# Sequence changes in a nanobody against UPF0346 protein PEPE_1063

The target was UPF0346 protein PEPE_1063.

Target sequence: MKKSFFEYLMTQRNPQPNNEVEEFANQAFFDQVFPKQSRDFDEISKYLELNAGYLQSMSIFDSAWQRYLESEQF

Starting nanobody, numbered sequentially: EVKLVESGGGLVQPGGSLRLSCAASGFIIRFRRMGWYRQTPGKQRDLVADISSDGSTNYGDSVKGRFTISRDNTKNTVYLQMNSLKPEDTAVYYCARFMNVDRSGAIYWGQGTQVTVSS

Structure prediction before any mutation:
């Protein structure tokens, strides 16, 4: 019913990524310690700032989060 | 990289007004608590105002009614409208991005912009 952010992000994976959010999704797939059950912006944001060397800018995460919120509006 | 660039400081007469701007890059301000602090020589930085992601604002006692914090999410920019300026408002003003919504954790700072209120 309600997806976690990670569950949403996995729907954005693309073997031939067309944008930075798809690239983020592809890289996050291999991140074994990602907080996969979380729906909490602050928890995920803090995790990524401290741990996600694969993420070039927090603006990419922020954009993915915006898409996640829009998807939750259904 | 989180980056905050303040502008709009300057010299102004008592009773005057200034509008400070803080352009953010490396993150989107919409989801984050943003604020303004100020510092005079020899003192710690004092909170002037902050604005949460839901738009709720908070002000230091000495600036209530005179200063207004706002944001423009489309420009990724935070503002501080300063009215009825007094010499005691003279300080370096710093834009701030809080790590956490409850203001705990690290604060990311801009370089600061000088405001001088003098006749």
């Amino acid at each position: 019913m309600k997806k976690s952010f990670f569950e949403y992000l996995m729907t954005q994976r693309n073997p031939q990524p067309n944008n930075e959010v798809e690239e983020f999704a592809n890289q996050a797939f291999f991140d074994q310690v990602f907080p996969k059950q979380s729906r909490d912006f602050d928890e995920i944001s803090k995790y990524l700032e401290l741990n996600a060397g694969y993420l070039q800018s927090m603006s990419i995460f922020d954009s993915a989060w915006q898409r996640y919120l829009e998807s939750e509006q259904f | 990289e989180v980056k905050l660039v303040e502008s709009g400081g300057g010299l102004v007469q008592p009773g005057g007004s200034l509008r400070l701007s803080c352009a953010a890059s490396g993150f989107i301000i919409r989801f984050r608590r943003m604020g303004w602090y100020r510092q005079t020589p020899g003192k710690q930085r004092d909170l002037v105002a902050d604005i949460s992601s839901d738009g709720s604002t908070n002000y230091g006692d000495s600036v209530k009614g005179r200063f207004t914090i706002s944001r423009d999410n489309t420009k990724n920019t935070v503002y501080l409208q300063m009215n009825s300026l007094k010499p005691e408002d003279t300080a370096v003003y710093y834009c701030a991005r809080f790590m956490n919504v409850d203001r705990s954790g690290a604060i990311y700072w801009g370089q600061g912009t000088q405001v001088t209120v003098s006749s």

All structures and effects on binding were computed, not measured.

## 1. V101H

Nanobody V101, in CDR3, had no assignable contacts because the starting design lacked a reliable pose. V101H ranked higher and became the parent sequence. The histidine lay against target D42 and hydrogen-bonded to it through both backbone and side chain, probably providing a polar anchor that valine could not.

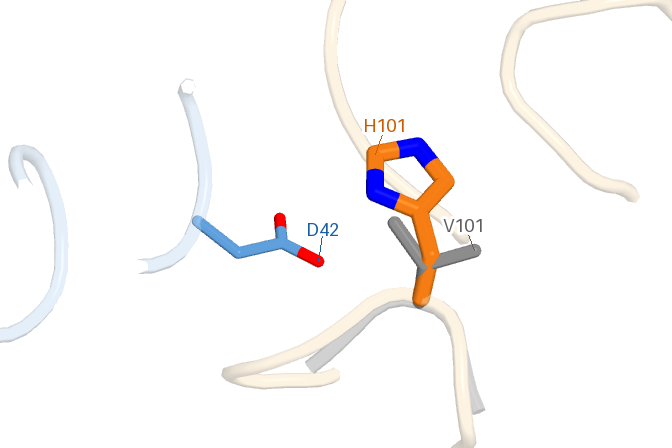
V101H near target D42, with the old side chain gray, the new one orange and the target blue. Here and below, any dashes link polar atoms that lie close in one sampled model; a bond that most other predictions lack is treated as absent in the text.

## 2. R32N

R32N shortened a CDR1 residue that touched target F41, hydrogen-bonded to S45 and formed a salt bridge with D62. The predicted effect was strongly negative. No dependable pose remained, perhaps because asparagine was too short to span these residues.

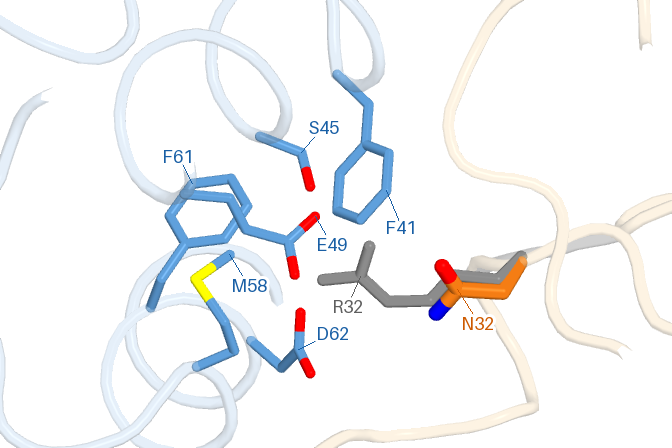
R32N overlaid on the parent pose, with target F41, S45, E49, M58, F61 and D62.

## 3. H101L

H101L replaced the CDR3 histidine bonded to target D42. The mutant scored below the parent sequence. Leucine kept the packing and backbone hydrogen bond, but the side-chain bond disappeared, as did nanobody N100's contact with D42. These losses likely explained the drop.

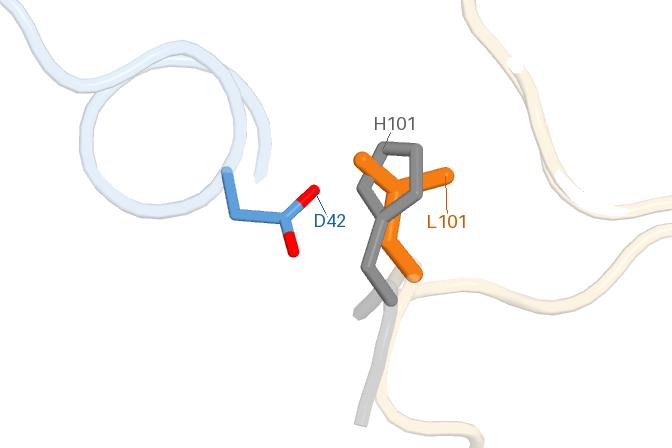
H101L beside target D42.

## 4. F27L/F31M/R97K

In CDR1, F27 grazed target M58, S59 and D62, while F31 rested against target F41, W65, Q66 and L69. CDR3 residue R97 formed a salt bridge with target E49. Changing all three was predicted to be highly damaging, and the complex became uncertain. Lost aromatic packing or altered charge pairing may have contributed, but the effects were inseparable.

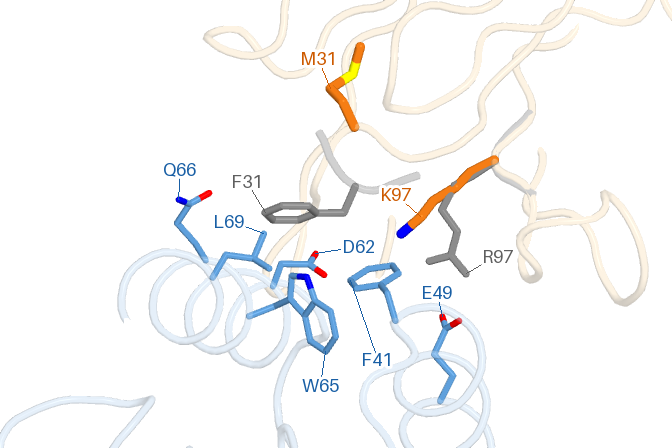
F31M/R97K overlaid on the parent pose, with target F41, E49, D62, W65, Q66 and L69.

## 5. N100P

N100P introduced proline where CDR3 leaned on target D42. It ranked far lower than the parent sequence and could not be placed reliably. Proline restricts the backbone and lacks an amide hydrogen, so it may have distorted the loop beside nanobody H101.

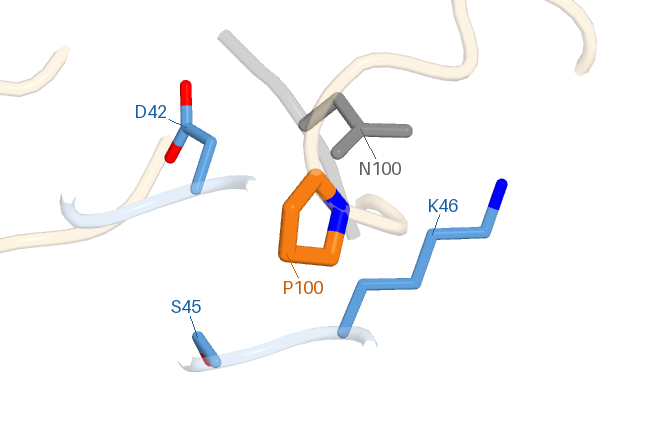
N100P with target D42, S45 and K46.

## 6. R32Y

R32Y exchanged the CDR1 arginine contacting target F41, S45 and D62 for an aromatic residue. The predicted effect was negative. Tyrosine packed against F41 and D62 and hydrogen-bonded to D62, apparently too little to offset losing the salt bridge, the S45 bond and nanobody N100's contact with target D42.

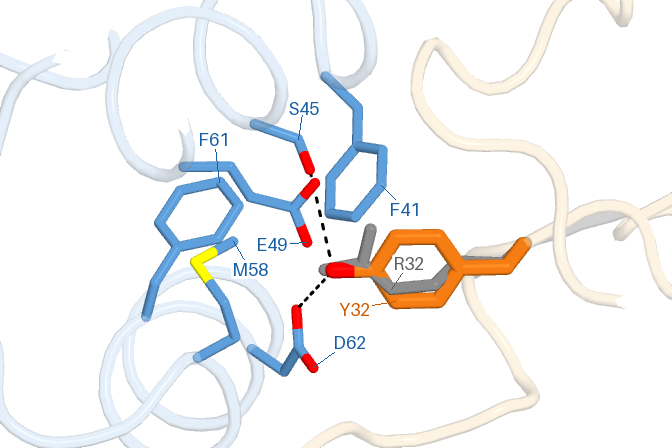
R32Y with target F41, S45, E49, M58, F61 and D62.

## 7. I28R

CDR1 residue I28 sat against target D62 and bonded to it through the backbone. I28R scored far below the parent sequence, with no well-defined complex. Although its charge complemented the aspartate, arginine may have fitted poorly in a space suited to isoleucine.

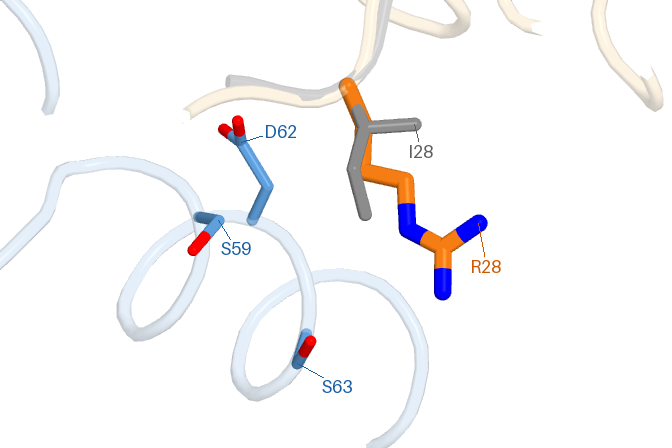
I28R overlaid on the parent pose, with target S59, D62 and S63.

## 8. F27H/I28V/R32Q

These CDR1 positions all met target D62: F27 marginally, I28 through packing and a backbone bond, and R32 through a salt bridge. The mutant was predicted to be severely damaging. Its pose was unresolved, possibly because several contacts around D62 were disturbed together.

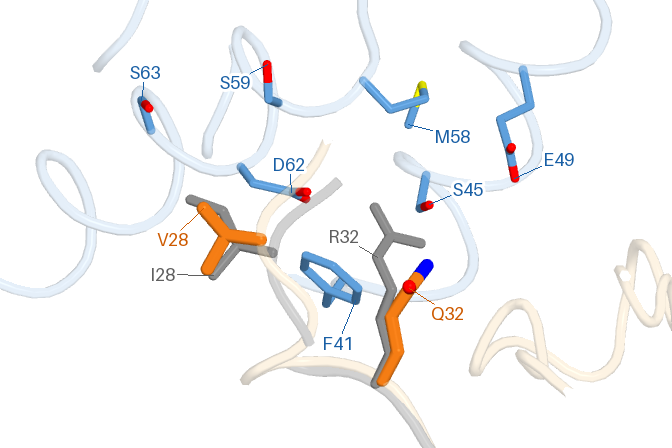
I28V/R32Q overlaid on the parent pose, with target F41, S45, E49, M58, S59, D62 and S63.

## 9. R30K

R30K retained the positive charge of a CDR1 residue hydrogen-bonded to target Q66. The change was predicted to be advantageous and entered the parent sequence. Lysine also bonded to Q66, so the contacts did not explain the gain.

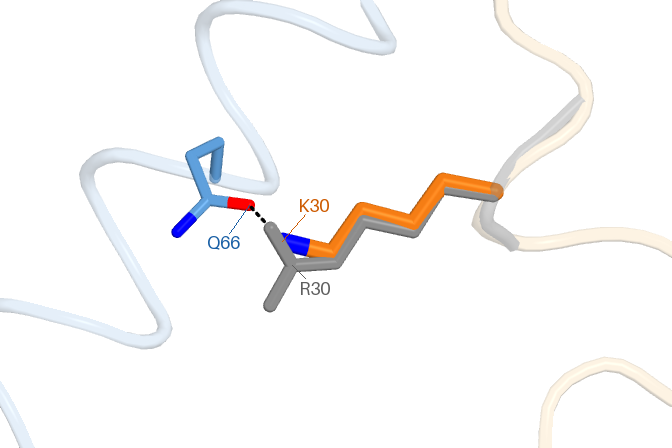
R30K beside target Q66.

## 10. F27Y

F27Y added a hydroxyl to the CDR1 ring that brushed target M58, S59 and D62. The mutant ranked much lower and lost its defined pose. Such light contacts did not account for this; the phenylalanine may instead have supported the loop's shape.

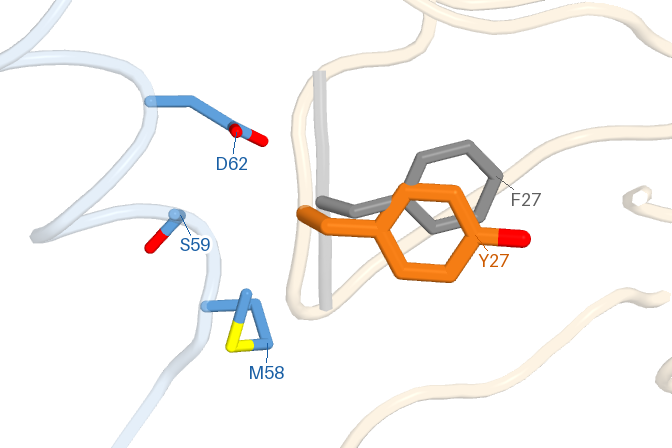
F27Y with target M58, S59 and D62.

## 11. R32Y/M99L/N100G

This mutant altered CDR1 residue R32, which engaged target F41, S45 and D62, and two CDR3 residues: M99, against target K46, and N100, now only skimming target D42. The predicted effect was strongly negative, leaving no trustworthy placement. Glycine may have loosened CDR3, although its contribution was not isolated.

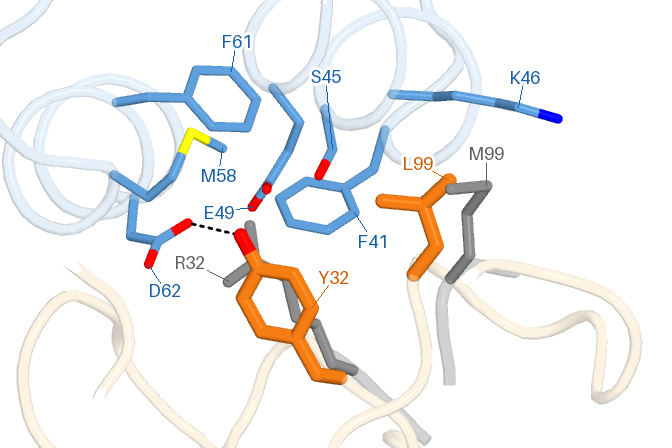
R32Y/M99L with target F41, S45, K46, E49, M58, F61 and D62.

## 12. R32Y/N100T/A106P

The same CDR1 arginine was changed alongside CDR3 residues N100, lightly touching target D42, and A106, which had no persistent contact. The mutant scored above the parent sequence and replaced it.

Y32 again packed against target F41 and D62 and bonded to D62, while T100 packed against target D42; P106 made no stable contact. Nanobody M99 and Y108 gained packing with target L50 and E49, respectively, and nanobody F31 lost target L69. Since R32Y alone had ranked lower in an earlier parent, the CDR3 changes plausibly compensated by settling that loop.

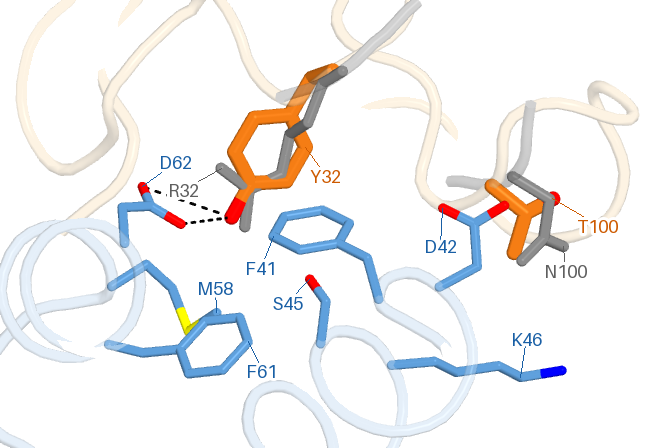
R32Y/N100T with target F41, D42, S45, K46, M58, F61 and D62.

## 13. I29L/F98P/M99F

Neither I29 in CDR1 nor F98 in CDR3 consistently touched the target, whereas neighboring M99 lay against target K46 and L50. The predicted effect was positive, and all three changes were carried forward. F99 packed against target E49 and L50, while L29 and P98 still lacked steady contacts. The ring may have covered the helix better, or proline may have stiffened CDR3; neither was tested alone.

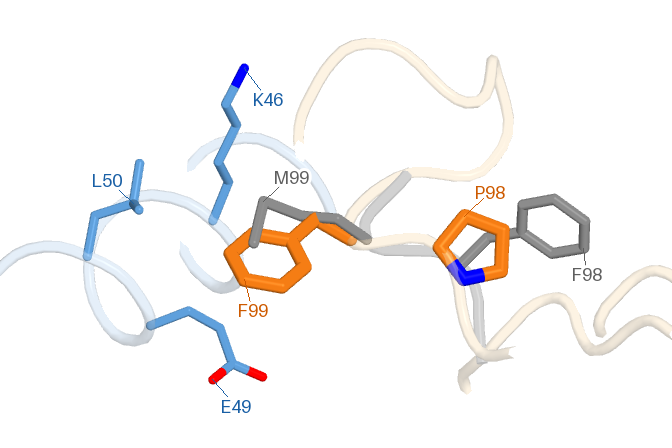
F98P/M99F with target K46, E49 and L50.

## 14. I28V/F31L/F99L

Three nanobody side chains were made smaller: I28, against target S59 and D62; F31, against target F41, D62, W65 and Q66; and F99, against target E49 and L50. The combination ranked far lower and yielded no convincing complex. Reduced packing across both loops was a likely cause.

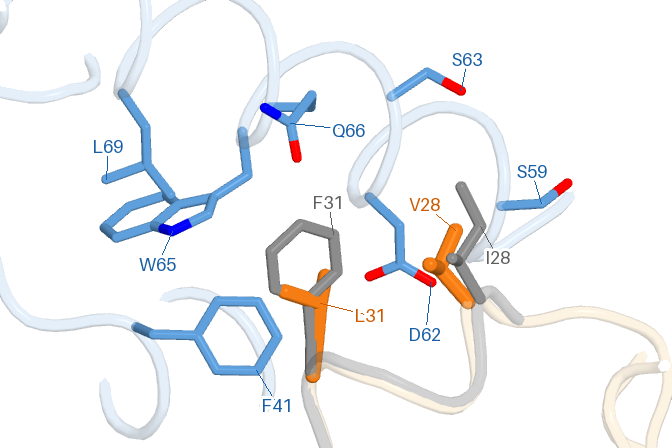
I28V/F31L overlaid on the parent pose, with target F41, S59, D62, S63, W65, Q66 and L69.

## 15. T100S

T100S removed a methyl group from a CDR3 residue that now touched target D42 and K46. It scored below the parent sequence. Serine retained only D42, and although nanobody F99 picked up K46, this apparently did not replace threonine's packing.

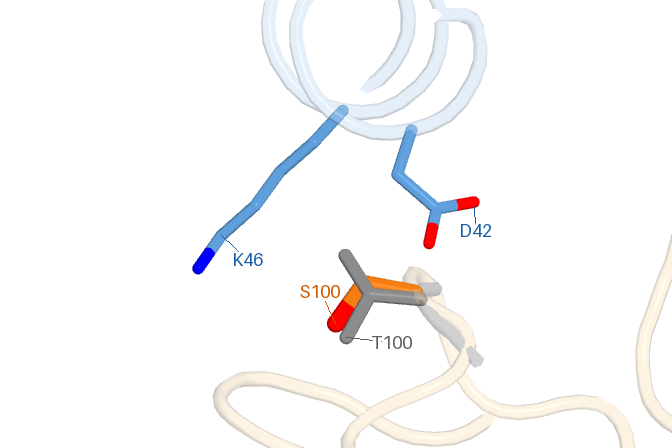
T100S with target D42 and K46.

## 16. D102S

D102S removed a CDR3 negative charge in only glancing contact with target D42. The change was predicted to be very damaging, and the pose became unreliable. The contacts offered no explanation, though the aspartate might have stabilized the loop internally.

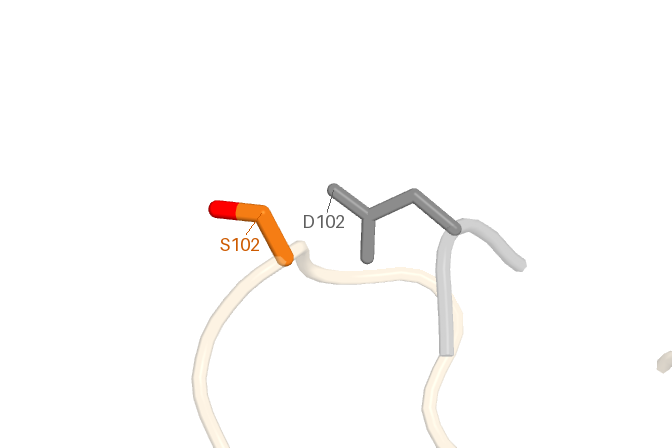
D102S overlaid on the parent pose.

## 17. H101S

H101S put a small polar residue at the CDR3 position that packed against and bonded to target D42. The mutant scored far below the parent sequence, with no settled pose. Together with the valine and leucine results, this suggested that both histidine's reach and its hydrogen bonding mattered.

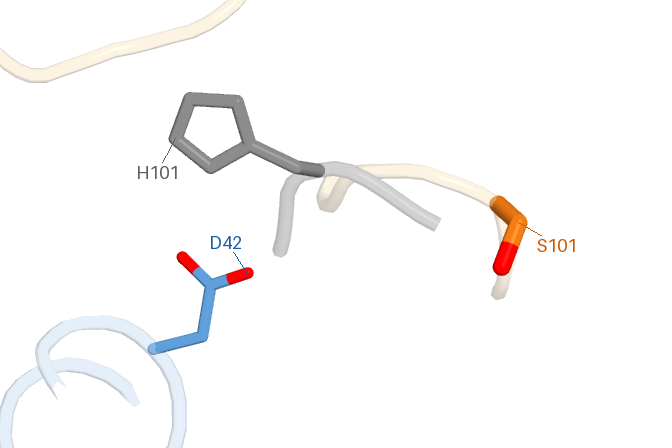
H101S overlaid on the parent pose, with target D42.

## 18. G26P/I28F/Y32F

In CDR1, the G26 backbone hydrogen-bonded to target S57, M58 and S59. Nanobody I28 contacted target S59 and D62, and nanobody Y32 contacted target F41 and D62. The triple change had a large negative predicted effect and left the placement uncertain. Proline's constrained backbone, added bulk at position 28 or the missing tyrosine hydroxyl could each have contributed.

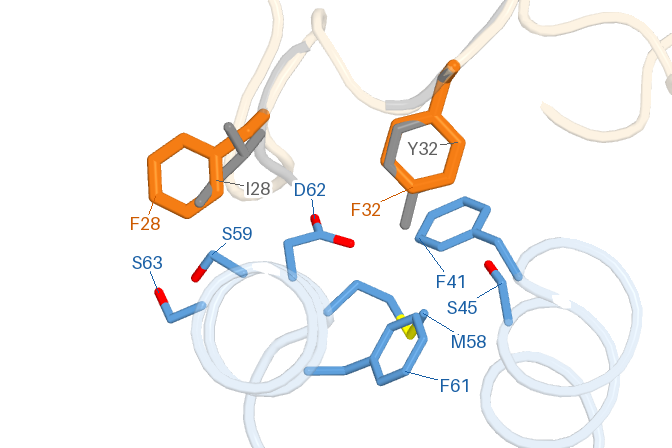
I28F/Y32F overlaid on the parent pose, with target F41, S45, M58, S59, F61, D62 and S63.

## 19. G105Y

G105Y placed a large ring at a CDR3 glycine that scarcely reached target K46. It ranked much lower, and no reliable complex emerged. The loop may have needed glycine's small size or backbone freedom.

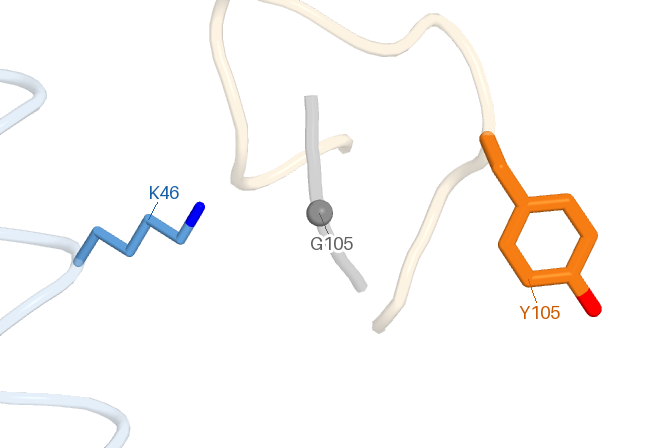
G105Y beside target K46.

## Final design and target preferences

The best design was mutant 13, carrying I29L/R30K/R32Y/F98P/M99F/N100T/V101H/A106P. It ranked far higher than the starting nanobody and had a confidently predicted interface.

Final sequence: EVKLVESGGGLVQPGGSLRLSCAASGFILKFYRMGWYRQTPGKQRDLVADISSDGSTNYGDSVKGRFTISRDNTKNTVYLQMNSLKPEDTAVYYCARPFTHDRSGPIYWGQGTQVTVSS

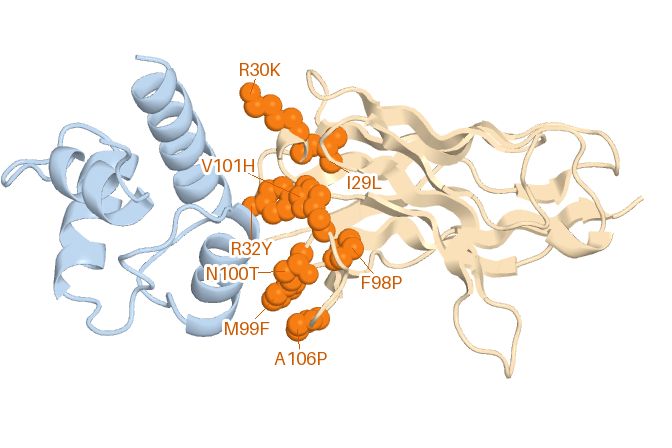
The final complex, with the target pale blue, the nanobody pale orange and side chains differing from the start as orange spheres.

In CDR1, the predictions favored glycine at 26 for backbone bonds to target S57–S59, isoleucine at 28 against target S59 and D62, and lysine at 30 bonding to target Q66. Phenylalanine at 31 covered the patch around target F41 and W65. Position 32 suited a large hydrogen-bond donor reaching target F41 and D62: arginine, or tyrosine when accompanied by N100T/A106P.

In CDR3, the favored design engaged target E49 through R97 and Y108, with an aromatic residue at 99 over target E49 and L50. Threonine at 100 packed against target D42 and K46, and histidine at 101 supplied packing and hydrogen bonds to D42.

The predictions argued against shrinking nanobody residues 32, 100 or 101, and against arginine at 28 or proline at 100. They also favored retaining nanobody F27, D102 and G105, where the single changes tried were predicted to be highly damaging despite minimal target contact.